Our starting design is a nanobody that sits against the helices of dTTP/UTP pyrophosphatase from Clostridium tetani, reaching out to the neighboring strands and a loop.

Target sequence: MNFILASSSERRKELLKRIVENFEVIPSDYDEKEVAFNGNCSEYVMELSKGKALNVASKLKRDSGIIIASDTIVYFNGEVLGKPSSKEHAYEMLKSLSGEVHEVYSGIVIYDLSSKKIKADYSCSKVKFSNLDDKMIREYIKTGEPMDKAGSYGIQGYGGIFVEKIHGCYYNIVGLPINKLYFLLKEMGVNL

Starting nanobody: QVQLQESGGGLVQPGGSLRLSCTASESIDLFASMGWYRQISGKERELVARIRILLGITDYSDSVKGRFTITRDNTKNTVYLQMNSLKRGDTAVYYCNALAYDGPKPRQIWGQGTQVTVSS

The predicted pose of the binder on its target:
């Protein structure tokens, strides 16, 4: 059984190793801007994940294998918070999340190349930030950690000091909900 | 090359019904969505009904809500449009459409179109 991770994310590589011993990494070049957000977070992350999986499938042109794809968003105050475009943008995002509860959604898609069957699921976690003062935010931004992260923070790294409480799956917040992924693979009859 | 084969158009009286079918030459599980657009004479092509393949979520234009129903049969790679309570304003060429993820951008696949005429 050949496993393929359709992501270049180091966090997702590390998490997938906990359930799949060997896999190839083949990054998707799917243009995520082609999927419009219509207010439904779970649908949005699953459609993005499906697009990534099928993009990789089209490049591989193989008869067999299991493609795993995922996508993660931060949702706050009616909007999807992406990666910051600048340090100033990162500051404004973190300031808006200070003392508030936001949601993190990750979608997962498993595509079986031989049967052409797709399974999808999602995970949602709620994250409460402590009140952040200006100095905390600016010192965090100096680390550079925010710049490649949705919502301008990473719970796994230095941004962990902002997180007062979570409700839901920690691994979902990191970027791959491995509990749901494991059981979804079992549903497909995949031997692990 | 994915192809879409439409059937079921024709002439019908106001208040009547028609059922359109669209069969894909490949598994529809590979698509983001399938559905119908229509082109009323003198107007631009407009969405009529769409089903998102992954979750079965349907979208309808306001002008057809409550009268038209889109369904699918994945085992036959087919989607259906049941059109009830047809009005003269529904007269148009109906085009099957599928949205595929087989490249960096989603791409649209179109059928040849089938004429629906509502006339007494």
């Amino acid at each position: 059984m050949n496993f393929i991770l359709a992501s270049s994310s180091e966090r997702r590589k590390e998490l997938l190793k906990r359930i799949v011993e060997n896999f190839e990494v083949i990054p998707s070049d799917y243009d995520e801007k082609e999927v419009a957000f219509n207010g439904n977070c779970s649908e949005y992350v699953m459609e993005l994940s499906k697009g990534k999986a099928l993009n990789v499938a089209s490049k591989l042109k193989r008869d067999s294998g299991i493609i795993i794809a995922s996508d993660t968003i931060v949702y706050f105050n009616g909007e999807v918070l992406g990666k910051p475009s600048s340090k100033e943008h990162a500051y404004e995002m973190l300031k808006s999340l200070s003392g508030e509860v936001h949601e993190v959604y990750s979608g997962i898609v498993i595509y079986d190349l031989s049967s052409k069957k797709i399974k999808a699921d999602y995970s949602c976690s709620k994250v409460k930030f402590s009140n952040l003062d200006d100095k905390m935010i600016r010192e965090y931004i100096k680390t550079g950690e925010p710049m490649d992260k949705a919502g301008s923070y990473g719970i796994q790294g230095y941004g962990g000091i902002f997180v007062e409480k979570i409700h839901g799956c920690y691994y979902n917040i990191v970027g791959l909900p491995i509990n749901k992924l494991y059981f979804l693979l079992k549903e497909m009859g995949v031997n692990l | 090359q994915v192809q879409l084969q439409e059937s079921g158009g024709g002439l019908v009286q106001p208040g009547g019904s028609l059922r359109l079918s669209c069969t894909a030459s490949e598994s529809i599980d590979l698509f983001a969505s399938m559905g119908w657009y229509r082109q009323i004479s003198g107007k631009e092509r407009e969405l009529v009904a769409r089903i998102r393949i992954l979750l079965g979520i349907t979208d309808y234009s306001d002008s057809v809500k409550g009268r038209f129903t889109i369904t699918r049969d994945n085992t036959k790679n087919t989607v259906y449009l049941q059109m009830n309570s047809l009005k003269r304003g529904d007269t148009a060429v109906y085009y099957c459409n599928a949205l595929a993820y087989d490249g960096p951008k989603p791409r649209q696949i179109w059928g040849q179109g089938t004429q629906v005429t509502v006339s007494s």

We number residues sequentially along each chain, without an antibody scheme. Every structure and every effect on binding here is computed, and none has been tested experimentally.

CDR1 meets the target's K50, Y111 and K116, CDR2 lies over E43 and M46, and CDR3 spans from the loop around Y30 to the helix bearing L54. Each variant is built on the best design so far, which we call the reference.

## Position 57

Replacing I with R at position 57 is expected to weaken the complex. The CDR2 isoleucine rests against the target's E43. Arginine could in principle pair with that acid, but the variant has no reliable placement on the target. Perhaps a second long cation fits poorly where the binder's R52 already serves E43.

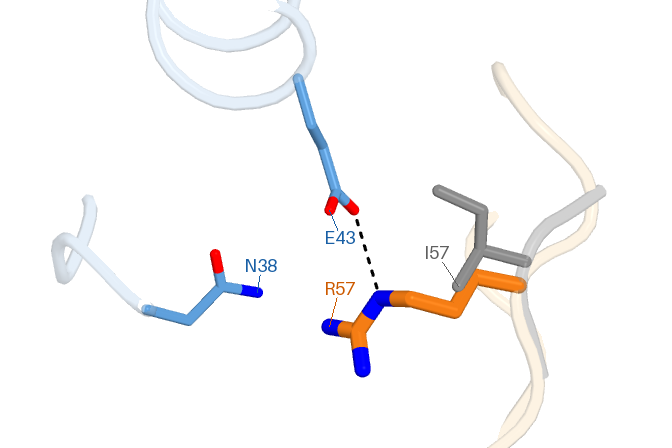
I to R at position 57 near target N38 and E43, with the old side chain gray, the new one orange and target residues blue. Dashes in these pictures mark polar contacts in a single prediction; the text follows the consensus of the predictions, so the two can differ.

## Positions 30, 31 and 54

With L to R at position 30, F to M at 31 and L to Y at 54, predicted engagement falls. In the reference, the leucines cover the target's Y111, M46, K50 and A120, while binder F31 hydrogen-bonds to K50 through its backbone. Added charge or bulk may disturb that fit, but the modeled arrangement is too uncertain to tell.

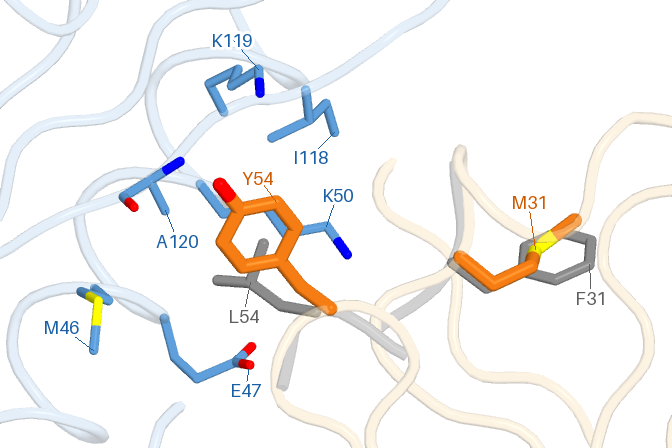
L to Y at 54 and F to M at 31, overlaid on the earlier pose near target M46, K50 and A120.

## Positions 29, 31 and 101

The variant with D to P at position 29, F to G at 31 and Y to N at 101 is predicted to bind worse, and finds no convincing pose. Asparagine is much smaller than CDR3's Y101, which lies against target Y30, K50, G51 and L54 and hydrogen-bonds to E47. Proline and glycine could also reshape CDR1, so the blame is unresolved.

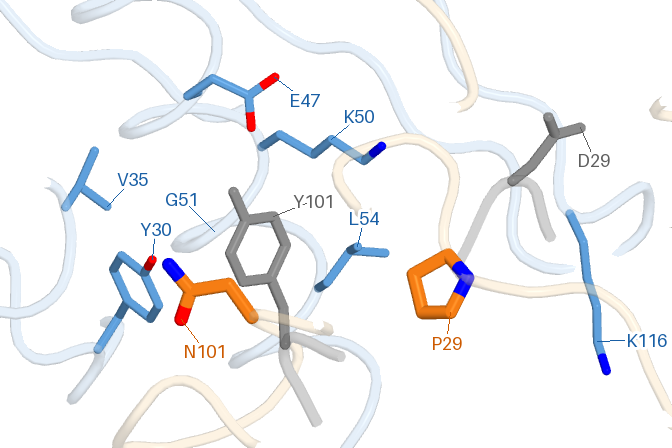
Y to N at 101 and D to P at 29, overlaid on the earlier pose near target Y30, E47, K50 and K116.

## Position 26

E to W at position 26 is expected to leave the complex about as strong. This CDR1 glutamate forms a salt bridge with target K116, whereas tryptophan makes no lasting contact. The bridge seems to contribute little, and we keep the starting design.

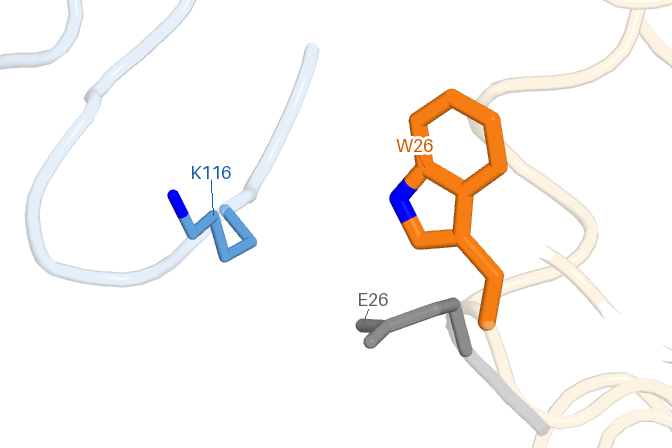
E to W at position 26 beside target K116.

## Position 104

For P to R at position 104, predicted engagement is greatly improved. The backbone hydrogen bond from this CDR3 position to target D31 survives, and arginine adds a salt bridge to target D29. Binder L30 also gains contact with target I118. Offering a cation to this acidic loop likely explains the gain, and the variant becomes the reference.

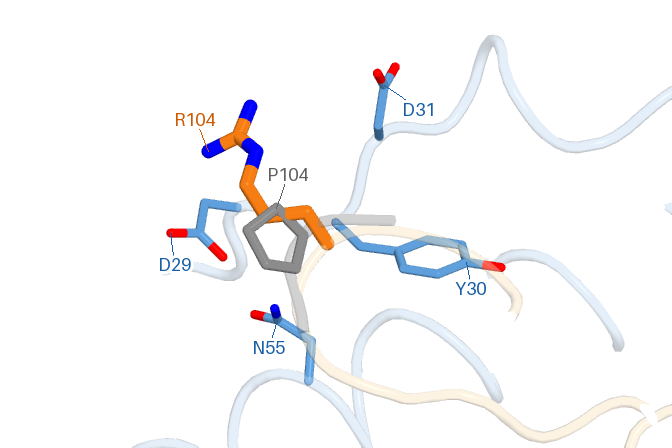
P to R at position 104 beside target D29, Y30 and D31.

## Positions 55, 57 and 106

The variant combining L to Q at position 55, I to V at 57 and P to F at 106 is predicted to bind about equally well. Glutamine keeps target E43 but loses M46, and valine only grazes E43. Phenylalanine retains target Y30, reaches L54 and hydrogen-bonds to E34 through its backbone. CDR1 gains bonds while binder Y101 loses some packing, so the changes may cancel. The reference stays.

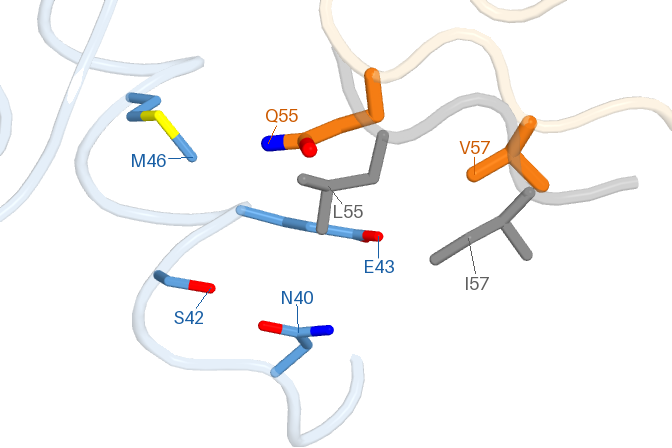
L to Q at 55 and I to V at 57 near target E43 and M46.

## Position 30

L to D at position 30 is expected to weaken the complex severely. The CDR1 leucine nestles against target Y111 and I118, and with aspartate no dependable pose emerges. A short, charged side chain presumably suits this hydrophobic patch poorly.

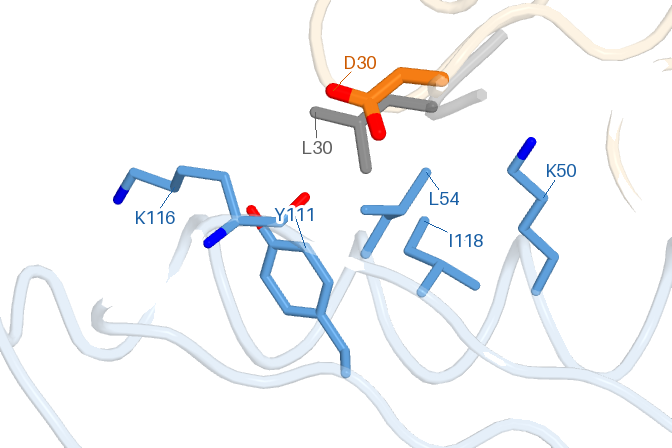
L to D at position 30 near target Y111 and I118.

## Position 55

With L to F at position 55, predicted engagement drops sharply. Leucine in CDR2 lies against target E43 and M46. Phenylalanine is also hydrophobic, though larger and more rigid, yet this variant cannot be placed with confidence. The contacts do not tell us why.

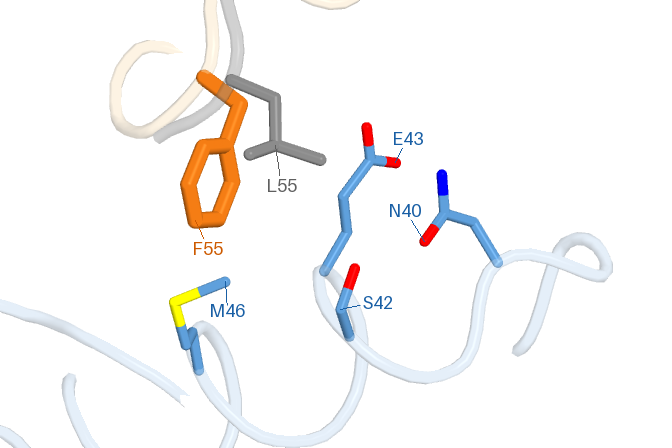
L to F at position 55 near target E43 and M46.

## Position 33

The S to V variant at position 33 is computed to bind worse. Neither side chain holds a contact with the target. Elsewhere, binder E26 regains its bridge to K116, but binder L30 and L54 lose touch with target I118 and K50, respectively. The effect may be indirect, through the shape of CDR1.

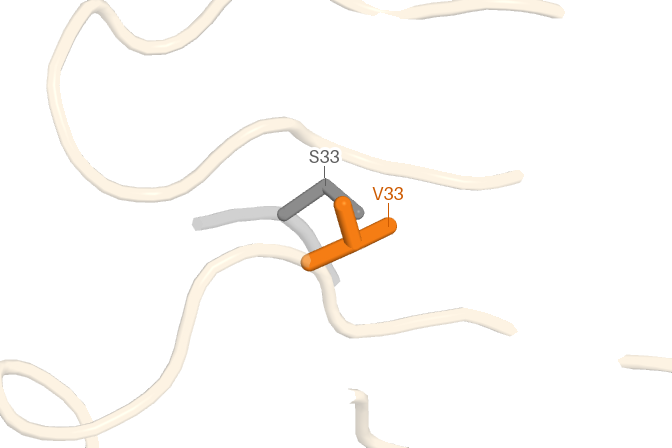
S to V at position 33, with no target residue near enough to draw.

## Positions 52, 55 and 104

Together, R to K at position 52, L to F at 55 and R to K at 104 are expected to weaken the complex greatly. The arginines form salt bridges with target E43 and D29, and lysine keeps their charge with less hydrogen-bonding capacity. No reliable pose remains, but phenylalanine alone does that on this reference, so we cannot judge the lysines.

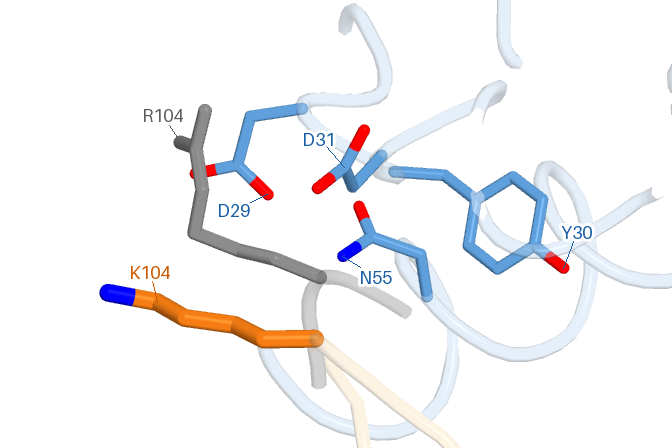
R to K at position 104 near target D29 and D31.

## Positions 28, 32 and 106

With I to L at position 28, A to K at 32 and P to T at 106, predicted engagement improves. Position 28 stays out of steady contact. Where alanine only brushes target E47, lysine reaches from CDR1 to hydrogen-bond with the backbone of E34. Threonine in CDR3 trades proline's contact with target Y30 for backbone and side-chain hydrogen bonds to E34.

Binder S27 and D29 also gain bonds to the target backbone at K116 and I118, while binder L30 and R52 lose some packing. The new polar network plausibly helps, though no single replacement can take the credit. All three go into the new reference.

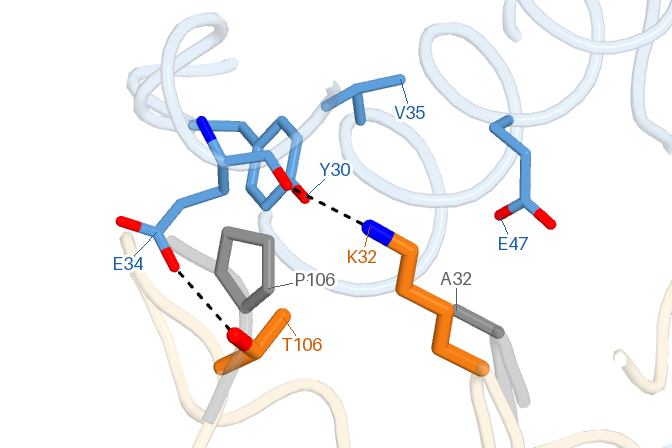
P to T at 106 and A to K at 32 near target Y30, E34 and E47.

## Positions 32, 101 and 105

The variant with K to N at position 32, Y to D at 101 and K to Y at 105 is predicted to bind much worse, and has no trustworthy pose. It removes the lysines that touch target E34 and puts an acid where tyrosine bonds to target E47. Lost packing and charge repulsion are both plausible causes.

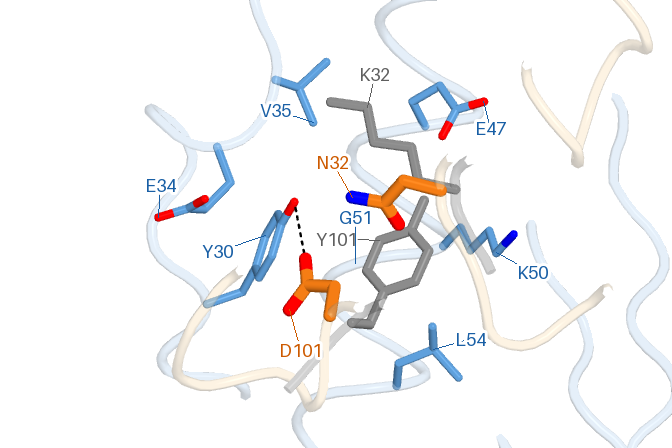
Y to D at 101 and K to N at 32 near target Y30, E34 and E47.

## Position 55 again

On the present reference, L to F at position 55 is expected to leave binding about unchanged. The ring keeps leucine's contacts with target E43 and M46 and adds E47. Its earlier cost therefore seems to depend on the rest of the binder. With no clear gain, leucine stays.

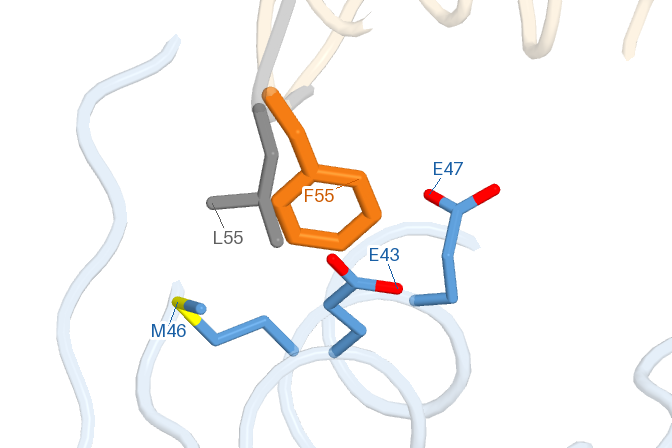
L to F at position 55 beside target E43, M46 and E47.

## Positions 30, 53 and 104

For L to I at position 30, I to V at 53 and R to I at 104, predicted engagement is reduced. Position 30 still meets target Y111, and 53 still skims K50. Isoleucine at 104 lies against target D29 and D31 and keeps the backbone bond, but loses arginine's salt bridge and hydrogen bond to D29. That loss is the likeliest cause, although it is not isolated here.

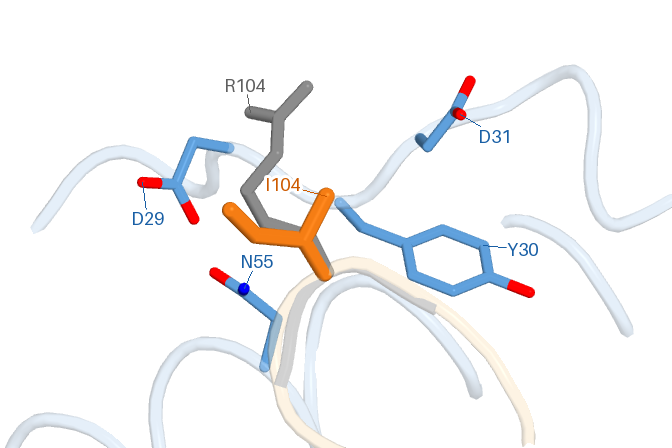
R to I at position 104 beside target D29 and D31.

## Position 54

The L to E variant at position 54 is predicted to bind worse. Leucine in CDR2 covers target M46, E47 and K50. Glutamate keeps M46 and forms a salt bridge with K50, but gives up other packing, and CDR1 loses its bonds to the target backbone at K116 and I118. The new charge pair apparently cannot repay those losses.

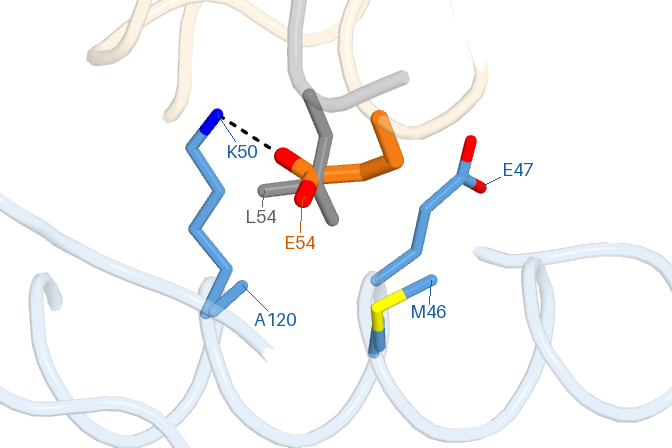
L to E at position 54 near target M46, E47 and K50.

## Position 29

D to M at position 29 is expected to weaken the complex. Methionine preserves this CDR1 residue's backbone bond to target K50 and its contact with I118, but cannot replace aspartate's hydrogen bond to the I118 backbone. Binder S27 also loses its bond to K116, suggesting that aspartate helps hold the loop against the strand.

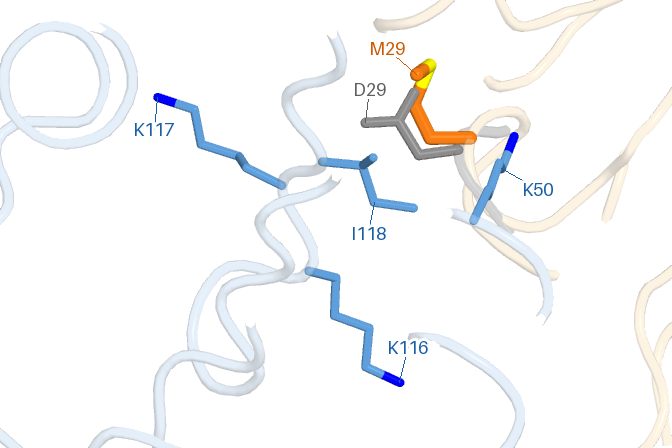
D to M at position 29 near target K50, K116 and I118.

## Positions 32, 101 and 106

With K to R at position 32, Y to L at 101 and T to R at 106, predicted engagement falls steeply, and the binder's placement becomes uncertain. Leucine lacks tyrosine's ring and the hydroxyl that can bond to target E47, while both arginines replace hydrogen-bond partners of target E34. Any of these could matter.

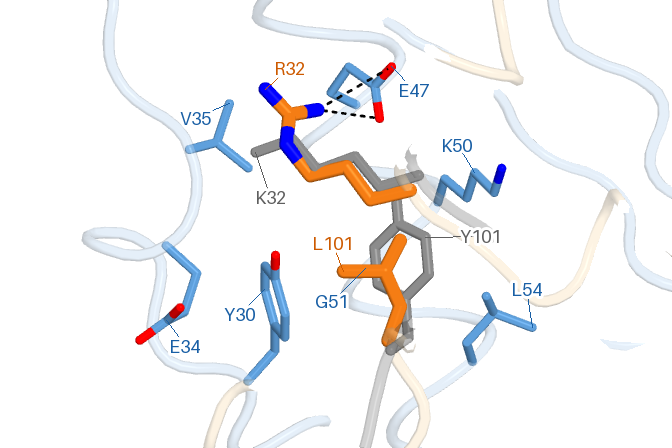
Y to L at 101 and K to R at 32 near target Y30, E34 and E47.

## Positions 27, 30 and 103

The variant with S to N at position 27, L to K at 30 and G to D at 103 is computed to bind far worse. Asparagine loses serine's hold on target K116, and lysine leaves Y111 to sit near that same positive residue. In CDR3, aspartate keeps glycine's backbone bond to target N55 and adds bonds to N55 and S58, but approaches the target's acidic D29. Repulsion and a loosened CDR1 likely outweigh the additions.

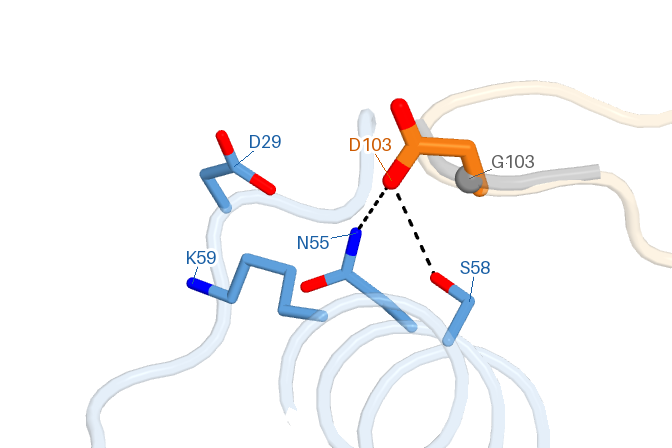
G to D at position 103 near target D29, N55 and S58.

## What this target wants

The best design carries I to L at position 28, A to K at 32, P to R at 104 and P to T at 106. It is predicted to bind far better than the start, with a confidently modeled interface.

Final nanobody: QVQLQESGGGLVQPGGSLRLSCTASESLDLFKSMGWYRQISGKERELVARIRILLGITDYSDSVKGRFTITRDNTKNTVYLQMNSLKRGDTAVYYCNALAYDGRKTRQIWGQGTQVTVSS

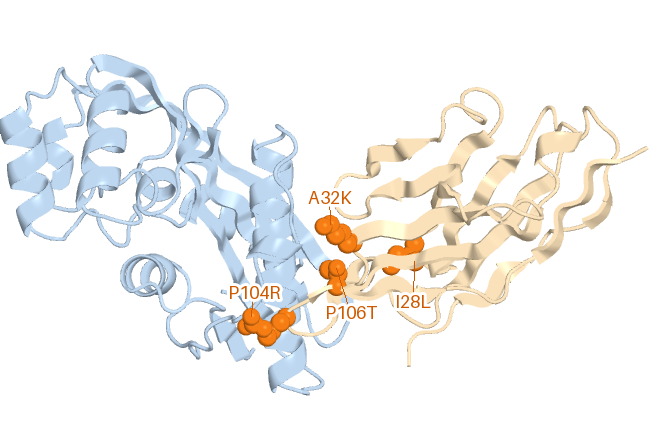
The final complex, with the target pale blue, the binder pale orange and the replaced side chains as orange spheres.

The predictions most clearly favor arginine at binder position 104, facing the target's D29. They also favor hydrogen-bond partners for target E34, such as lysine at 32 and threonine at 106, though these are supported only as part of a group. Tyrosine at 101 looks central: every variant lacking it fares worse, although each carries other replacements too.

On the binder, the models prefer leucine at 30 against target Y111, leucine at 54 over target M46 and K50, and aspartate at 29 to bond with the target's strand. R52 supplies a steady partner for target E43. Position 26 appears tolerant, while tolerance at 55 depends on context.

The predictions argue against charge at binder positions 30 and 54, arginine at 57, valine at 33, and like charges beside the target's D29 or K116. An added salt bridge or hydrogen bond seems to pay only when the surrounding fit survives.